# Side-chain edits at an antibody interface with an Erwinia tracheiphila phage protein

The site on this phage protein from Erwinia tracheiphila posed a problem of mixed chemistry. Its strand and helix surfaces placed nonpolar side chains beside charged and polar ones, so a binder had to cover the former without leaving the latter short of water or bonding partners. The binder was an antibody Fv, and each step tested one or two edits on the running best. All structures and binding outcomes described here were computed, not measured.

Target sequence: MPAKLLMKEILQVTPDSKAELVIWEVDPAVKTSNHKYKYRLAYIVSNTCVVRYDNEAGKGDHKHIGDTEVKTIFTTVQQLLKDFWTDVKIFQR

Starting design: VH: QVQLVESGGGLIQPGGSLRLSCAVSGFSLSLVFMTWVRQAPGKGLEWVSVIWTDGNTNYADSVVGRFTISRDNSKNTLYLQMNSLRAEDTAVYYCASSPPRPSGSLHFFYWGQGTLVTVSS VL: DIQMTQSPSTLSASVGDRVTITCRASQSTDTKLAWYQQKPGKAPKLLIYDDRILRSGVPSRFSGSGSGTEFTLTISSLQPDDFATYYCQQDDSYYRVTFGQGTKVDIK

The predicted pose of the binder on its target:
Amino acid sequence: MPAKLLMKEILQVTPDSKAELVIWEVDPAVKTSNHKYKYRLAYIVSNTCVVRYDNEAGKGDHKHIGDTEVKTIFTTVQQLLKDFWTDVKIFQR
Amino acid sequence: QVQLVESGGGLIQPGGSLRLSCAVSGFSLSLVFMTWVRQAPGKGLEWVSVIWTDGNTNYADSVVGRFTISRDNSKNTLYLQMNSLRAEDTAVYYCASSPPRPSGSLHFFYWGQGTLVTVSS
Amino acid sequence: DIQMTQSPSTLSASVGDRVTITCRASQSTDTKLAWYQQKPGKAPKLLIYDDRILRSGVPSRFSGSGSGTEFTLTISSLQPDDFATYYCQQDDSYYRVTFGQGTKVDIK
């Protein structure tokens, strides 16, 4: 079955920062994540990605906060987006 | 390619009912806040209703009890059921979307072209 | 409920002029303000969101400022394409949405 685009957005968050959001529904499911969604959510401050959520690199569902990589648990796309924005909000000073 | 396309407008008598549709492509409407905004001929913009990502809804006082916003996520389509229509409901009806952001504000990044509803005897 | 009052209701300006439109909220909220442009027969277009963030693709001659109850849209050098009606918009903590009455900009 073909991939289905669920979200592709670039949103300025502040004058110096933006979020890049890409989410697909895929078949077959992403091997390392055990669900049908493939995503990359990035928060970029002055050309440096400081928050990232993705499951693309064979590492399963995970996030990067600065230089720290943490495994994540996927439930829903809505919760994924909430978690991403929560980390963005926390990172903002 | 984001598109929002309204349909279902037309001429109806007072007291009648219409259902408007907004077909969405380029994103999943379940991931954003979806809304209806109307504009009477020669007048300003008036918010009508919103459906949030969790499915909760809010309505303007002028339409509460008469209009129902809903969505069908499998068809990626937003609806507005309008009952007990009045002359003052005559307007172009737009659907619009707002992506959730840290500000929490409803700001409408994408709009349809609108569909005209005329309520007249 | 928030009432949003725009001023002026109508203005006439020449190409190259600096144009300022003010939006006043009846009370302050913790939400942000947006500005829209609308041309006759067309849907509104978002220019500025979250008080001052310029929407991608909007010319840099547009800027937003203000906070609390008073907000300003500025067009630094009016162009022929800027002939339109402008609306401010905010939501309140009860998830109701309010638009200003609009400001019509005529180019002369």

Residues were numbered sequentially along each chain, not by an antibody scheme. In the starting model, heavy-chain CDR-H1 lay against target Leu6, Met7 and the nearby helical surface, with a backbone hydrogen bond joining heavy-chain Ser28 to target Leu6. CDR-H3 reached target Glu9, Leu11, Val13 and Trp85, while the light chain met target Gln12 through Thr14.

## Step 1: Heavy-chain Phe27Leu and Pro100Glu

Put simply, heavy-chain Phe27Leu and Pro100Glu were predicted to make the binder stick more tightly. In CDR-H1, Phe27 had only grazed target Leu6, whereas Leu27 packed against target Met7. In CDR-H3, Glu100 kept the backbone hydrogen bond to target Trp85 and added packing on that residue. Either new contact could have helped, and both edits were carried forward.

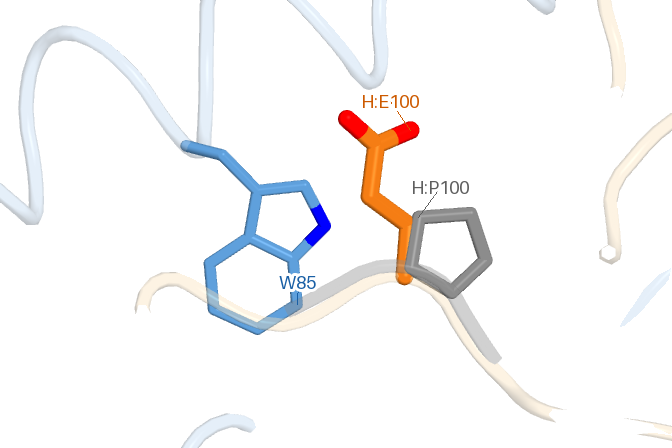
Heavy-chain Pro100Glu beside target Trp85, with the old side chain in gray, the new one in orange and the target in blue. Only one of the repeated predictions is pictured each time, with dashes for its possible hydrogen bonds; the text goes by what most predictions agree on, which may be fewer bonds.

## Step 2: Heavy-chain Leu31Val

On this prediction, heavy-chain Leu31Val made binding far weaker. Leu31 in CDR-H1 had nestled among target Leu6, Met7, Val77, Gln78 and Leu81, spanning strand and helix. The valine variant could not be placed reliably on the target, so its contacts were unknown. Valine may have been too short to fill the space, and leucine was retained.

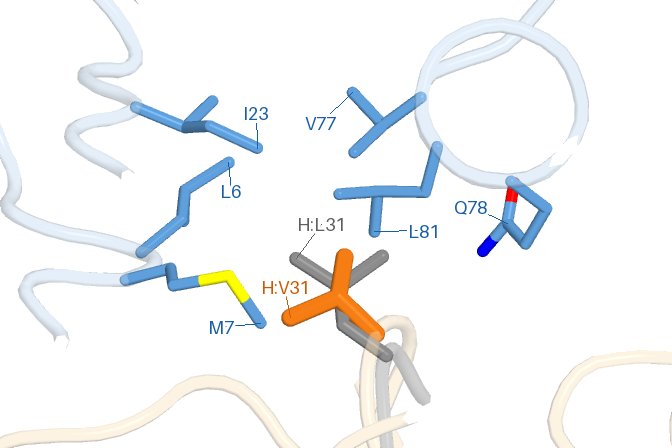
Heavy-chain Leu31Val among target Leu6, Met7, Ile23, Val77, Gln78 and Leu81.

## Step 3: Heavy-chain Pro99Tyr

As a variant of the running best, heavy-chain Pro99Tyr was a much weaker predicted binder. Pro99 in CDR-H3 had rested on target Leu11. With tyrosine, no trustworthy bound arrangement emerged, leaving no new contacts to explain the loss. The edit was dropped.

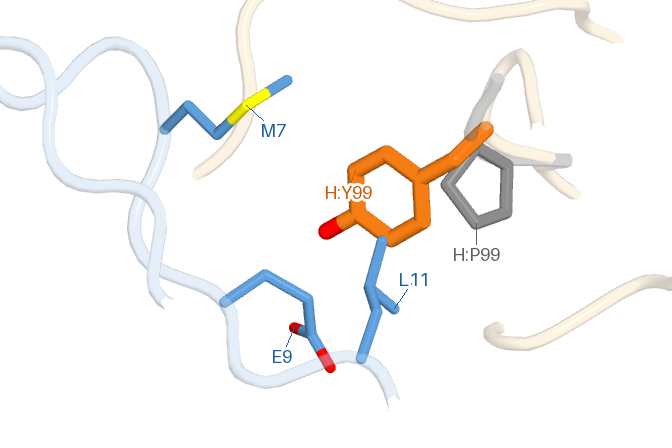
Heavy-chain Pro99Tyr near target Met7, Glu9 and Leu11.

## Step 4: Light-chain Tyr94Ser

The light-chain Tyr94Ser variant was compared with the running best, and its predicted binding was judged better. Neither residue at this CDR-L3 position touched the target consistently, and elsewhere light-chain Ile53 lost its packing on target Thr14. The contacts did not explain the gain. Ser94 was carried forward.

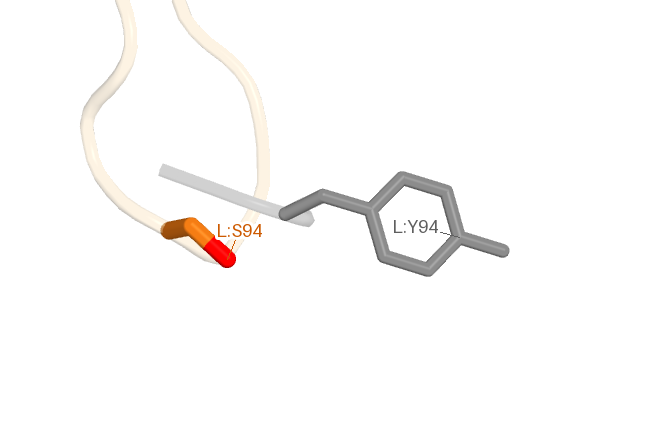
Light-chain Tyr94Ser, with no target residue close enough to be drawn.

## Step 5: Heavy-chain Pro99Phe

For this binder, heavy-chain Pro99Phe helped predicted binding. Proline had reached only target Leu11, while phenylalanine lay across target Met7, Glu9 and Leu11, plausibly burying more of the strand surface. Tyrosine, which fared so poorly in step 3, differs only by a hydroxyl. That group may have lacked room or a bonding partner, although the two rings were tested on slightly different designs. Phe99 joined the running best.

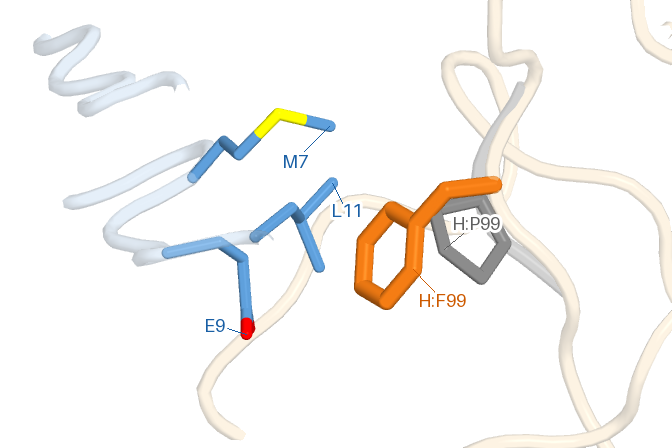
Heavy-chain Pro99Phe near target Met7, Glu9 and Leu11.

## Step 6: Heavy-chain Ser30Thr and Tyr110Lys

With heavy-chain Ser30Thr and Tyr110Lys, the modelled binder appeared to hold the target less tightly. In CDR-H1, position 30 went from a marginal contact with target Gln78 to a backbone hydrogen bond. In CDR-H3, Tyr110 had both packed against and hydrogen-bonded to target Glu9, and lysine substituted a salt bridge. Charge pairing carries a desolvation cost and may not have repaid the lost ring contact, but the edits were not tested separately. Neither was kept.

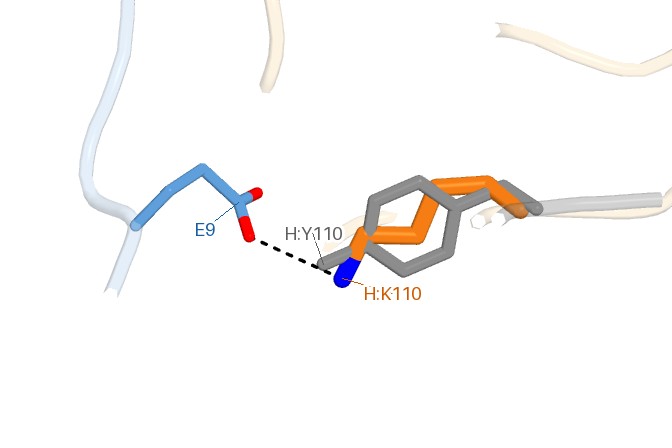
Heavy-chain Tyr110Lys beside target Glu9.

## Step 7: Heavy-chain Leu31Tyr

In short, heavy-chain Leu31Tyr was predicted to loosen the binder's hold greatly. Leucine had fitted between the target's strand and helix residues, whereas the tyrosine variant had no dependable placement. Taken with the valine result, this suggested a nonpolar hollow sensitive to size and shape in both directions. Leu31 stayed.

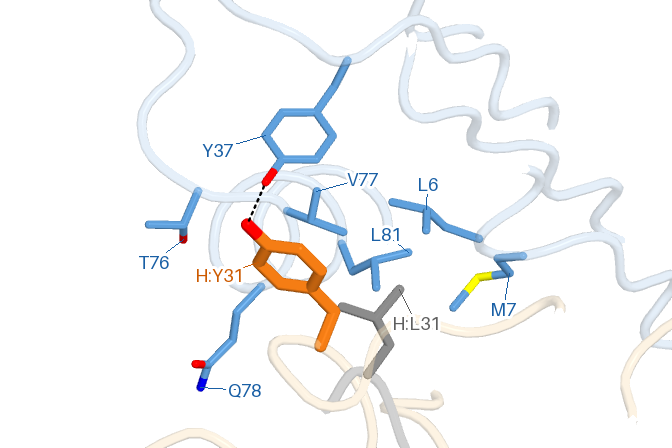
Heavy-chain Leu31Tyr among target Leu6, Met7, Tyr37, Thr76, Val77, Gln78 and Leu81.

## Step 8: Heavy-chain Phe33Leu and Trp52Asp

According to the prediction, heavy-chain Phe33Leu and Trp52Asp made binding stronger. Neither position 33 in CDR-H1 nor position 52 in CDR-H2 held a steady target contact before or after. However, heavy-chain Asp54 gained a salt bridge with Lys82 on the target's helical surface. Removing bulky aromatic groups may have let CDR-H2 settle differently, an indirect effect that could not be assigned to either edit. Both were carried forward.

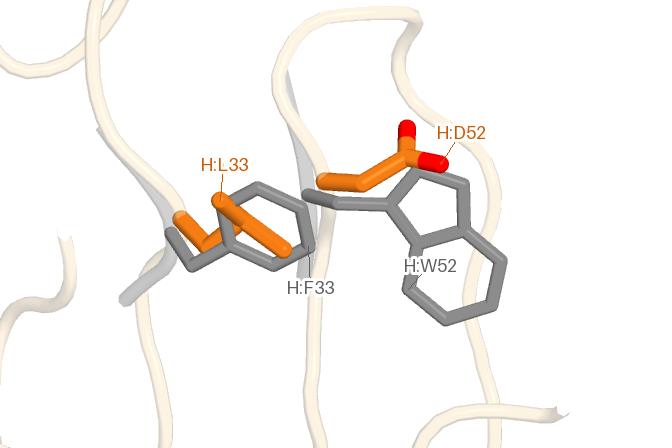
Heavy-chain Phe33Leu and Trp52Asp, with no target residue close enough to be drawn.

## Step 9: Heavy-chain Leu31Tyr and light-chain Tyr49Asn

As a variant of the running best, heavy-chain Leu31Tyr with light-chain Tyr49Asn was computed to be a far weaker binder. This time Tyr31 was placed against target Leu6, Val77, Gln78 and Leu81, but it lacked leucine's contact with target Met7. In the light-chain framework, Tyr49 had hydrogen-bonded to the backbone of target Gln12, a residue that the shorter asparagine scarcely reached. Heavy-chain Pro102 also lost its packing on target Val13. Since Leu31Tyr alone had been very damaging, the share due to Tyr49Asn was unclear. Both edits were discarded.

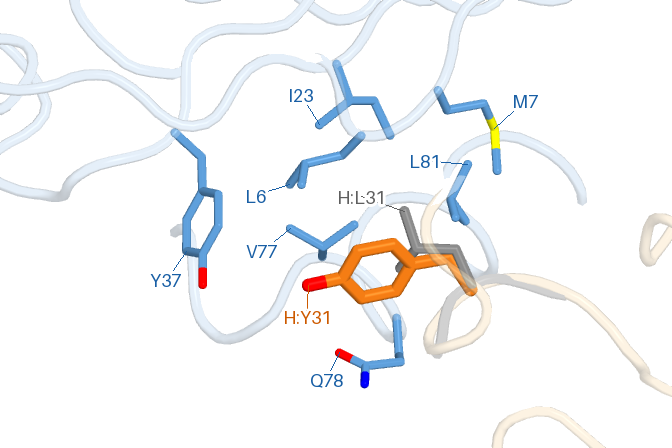
Heavy-chain Leu31Tyr among target Leu6, Met7, Ile23, Tyr37, Val77, Gln78 and Leu81.

## Step 10: Heavy-chain Thr53Tyr

The heavy-chain Thr53Tyr variant was assessed against the running best, and its computed binding was worse. Thr53 in CDR-H2 had hydrogen-bonded to target Lys82, while tyrosine made no lasting target contact. Both carry a hydroxyl, but the ring probably held it too far out to meet the lysine. A new backbone hydrogen bond from heavy-chain Ser30 to target Gln78 did not compensate, and Thr53 was retained.

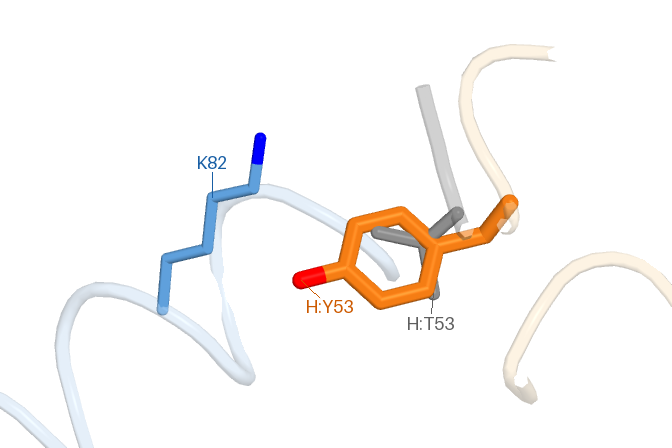
Heavy-chain Thr53Tyr near target Lys82.

## Step 11: Heavy-chain Phe99Arg

For this binder, heavy-chain Phe99Arg severely hindered predicted binding. Arginine still packed against target Glu9 and Leu11 and added a salt bridge with Glu9, but it gave up the contact with target Met7. Nonpolar coverage seemed to matter more here than a complementary charge. Phe99 remained.

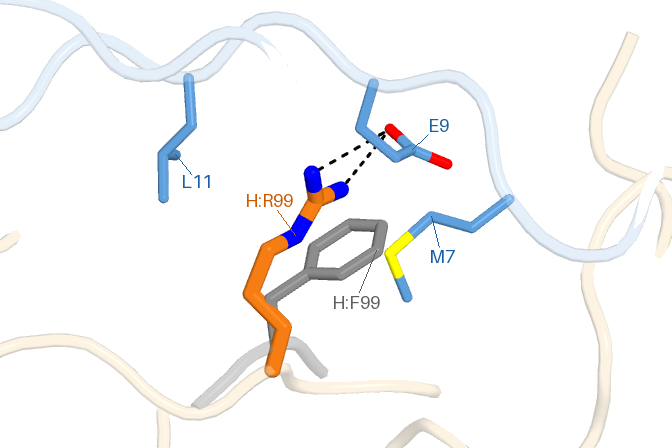
Heavy-chain Phe99Arg near target Met7, Glu9 and Leu11.

## Step 12: Heavy-chain Pro102Tyr

With heavy-chain Pro102Tyr, the binder appeared in the model to bind less tightly. Pro102 in CDR-H3 had sat against target Val13, Trp85 and Lys89. Tyrosine kept these contacts and added packing and a hydrogen bond with target Gln92. Elsewhere, heavy-chain Ser30 gained a backbone hydrogen bond to target Gln78, heavy-chain Glu100 packed against target Lys82, and light-chain Ile53 lost contact with target Val13. That loss, or the removal of proline's restraint on the loop, may have outweighed the additions. The edit was not kept.

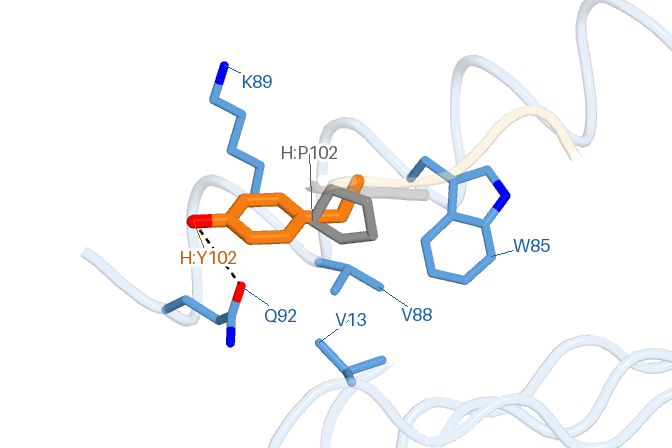
Heavy-chain Pro102Tyr among target Val13, Trp85, Val88, Lys89 and Gln92.

## Step 13: Heavy-chain Phe99Asn and Glu100Ser

Put simply, heavy-chain Phe99Asn and Glu100Ser were predicted to make the binder stick far less tightly. Asn99 touched target Glu9 but no longer covered Met7 or Leu11. Ser100 kept the backbone hydrogen bond to target Trp85 and hydrogen-bonded further to it, but lost the salt bridge that Glu100 by then made with target Lys82. Heavy-chain Ser30 again gained its backbone bond to target Gln78. The new hydrogen bonds apparently could not replace the lost packing and charge pairing, and both edits were rejected.

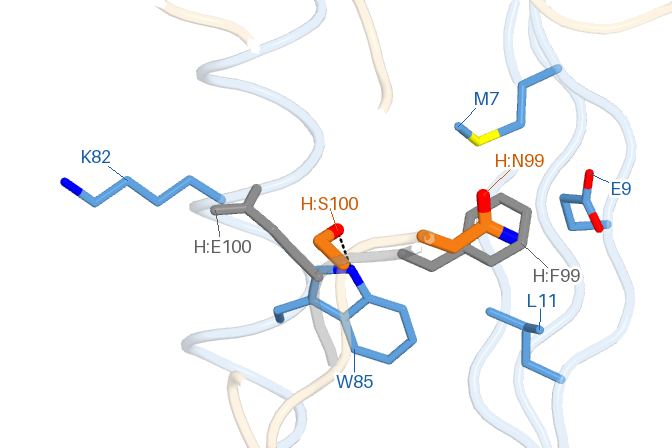
Heavy-chain Phe99Asn and Glu100Ser with target Met7, Glu9, Leu11, Lys82 and Trp85.

## Step 14: Heavy-chain Leu27Ile

On this prediction, heavy-chain Leu27Ile left binding about the same. Isoleucine preserved the packing on target Met7 and also reached target Glu9, while heavy-chain Pro102 lost contact with target Val13. The position seemed to accept either isomer, and the running best kept Leu27.

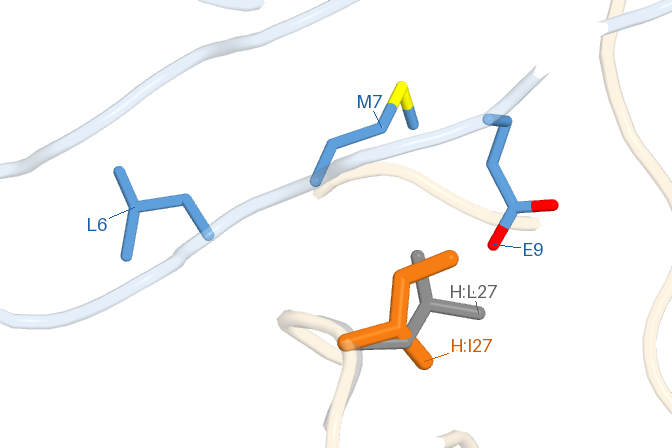
Heavy-chain Leu27Ile near target Leu6, Met7 and Glu9.

## Step 15: Heavy-chain Pro102Asn and Tyr110Leu

Relative to the running best, the variant with heavy-chain Pro102Asn and Tyr110Leu was a much weaker predicted binder. The edits removed the proline lying on target Val13, Trp85 and Lys89 and the tyrosine bonded to target Glu9. The variant's position on the target was too uncertain to assign new contacts, and neither edit could be singled out. Both were dropped.

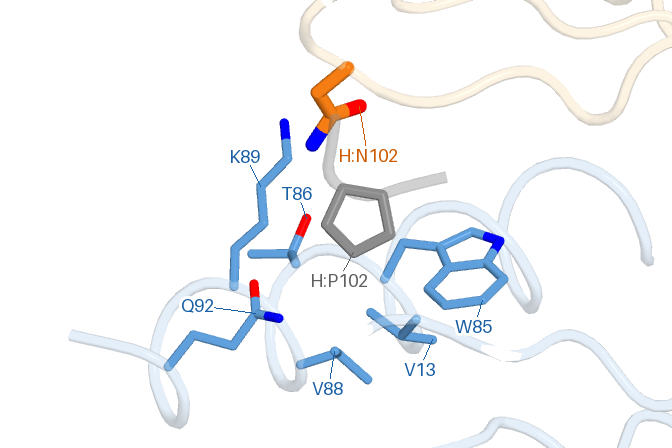
Heavy-chain Pro102Asn, overlaid on the earlier design's pose, with target Val13, Trp85, Thr86, Val88, Lys89 and Gln92.

## Step 16: Heavy-chain Ser30Ala and Phe99Trp

The variant with heavy-chain Ser30Ala and Phe99Trp was weighed against the running best, and its predicted binding was judged far worse. Ala30 formed a backbone hydrogen bond to target Gln78, which serine had only brushed. Trp99 packed against target Glu9 but lost Met7 and Leu11. Heavy-chain Pro102 also parted from target Val13, and light-chain Ile53 from target Thr14. The larger ring may have displaced neighbouring loops, although its effect was not isolated. Neither edit was adopted.

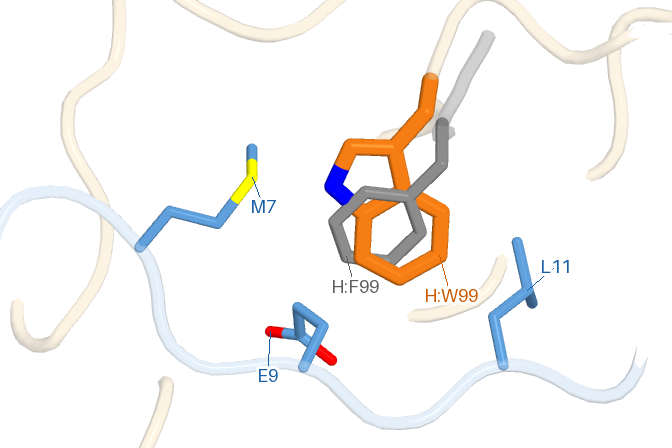
Heavy-chain Phe99Trp near target Met7, Glu9 and Leu11.

## The resulting design

The overall best was the design from step 8, carrying heavy-chain Phe27Leu, Phe33Leu, Trp52Asp, Pro99Phe and Pro100Glu, together with light-chain Tyr94Ser. Its predicted binding was far better than that of the starting design, and its interface was modelled with confidence.

Final design: VH: QVQLVESGGGLIQPGGSLRLSCAVSGLSLSLVLMTWVRQAPGKGLEWVSVIDTDGNTNYADSVVGRFTISRDNSKNTLYLQMNSLRAEDTAVYYCASSFERPSGSLHFFYWGQGTLVTVSS VL: DIQMTQSPSTLSASVGDRVTITCRASQSTDTKLAWYQQKPGKAPKLLIYDDRILRSGVPSRFSGSGSGTEFTLTISSLQPDDFATYYCQQDDSSYRVTFGQGTKVDIK

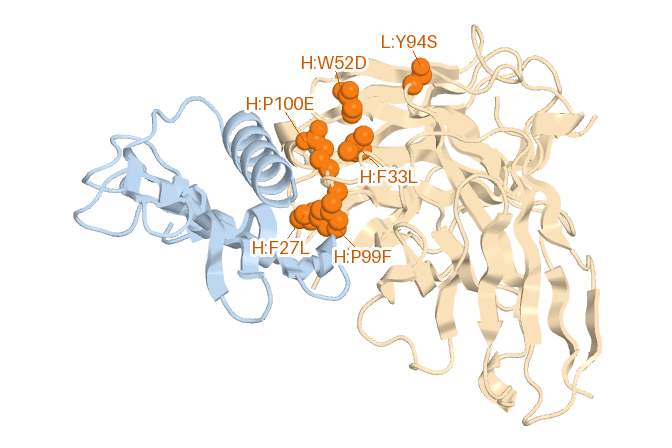
The whole final complex, with the target in pale blue, the binder in pale orange and side chains that differ from the start as orange spheres.

## What the predictions favored

The predictions favored closely fitted nonpolar side chains around target Met7. On the heavy chain, these were Leu31 between strand and helix, Phe99 over target Met7, Glu9 and Leu11, and leucine or isoleucine at position 27. Heavy-chain Pro102 covered target Val13, Trp85 and Lys89. Heavy-chain Phe109 and light-chain Ile53 extended the packing along the strand surface, though neither was varied.

Polar contacts completed the preferred interface. Target Lys82 was met by the short hydroxyl side chain of heavy-chain Thr53 and by the acidic Asp54 and Glu100. Hydrogen bonds also joined heavy-chain Tyr110 to target Glu9, light-chain Tyr49 to the backbone of target Gln12, and heavy-chain Ser28 to the backbone of target Leu6. Smaller residues outside direct contact were favored at light-chain position 94 and, as a pair, at heavy-chain positions 33 and 52.

On the heavy chain, the predictions argued against valine or tyrosine at 31, tyrosine or arginine at 99, and tyrosine at 53 or 102. Asparagine or tryptophan at 99 and replacements of Tyr110 were also disfavored, though only in paired edits. Overall, they favored preserving well-fitted packing over trading it for an extra hydrogen bond or salt bridge.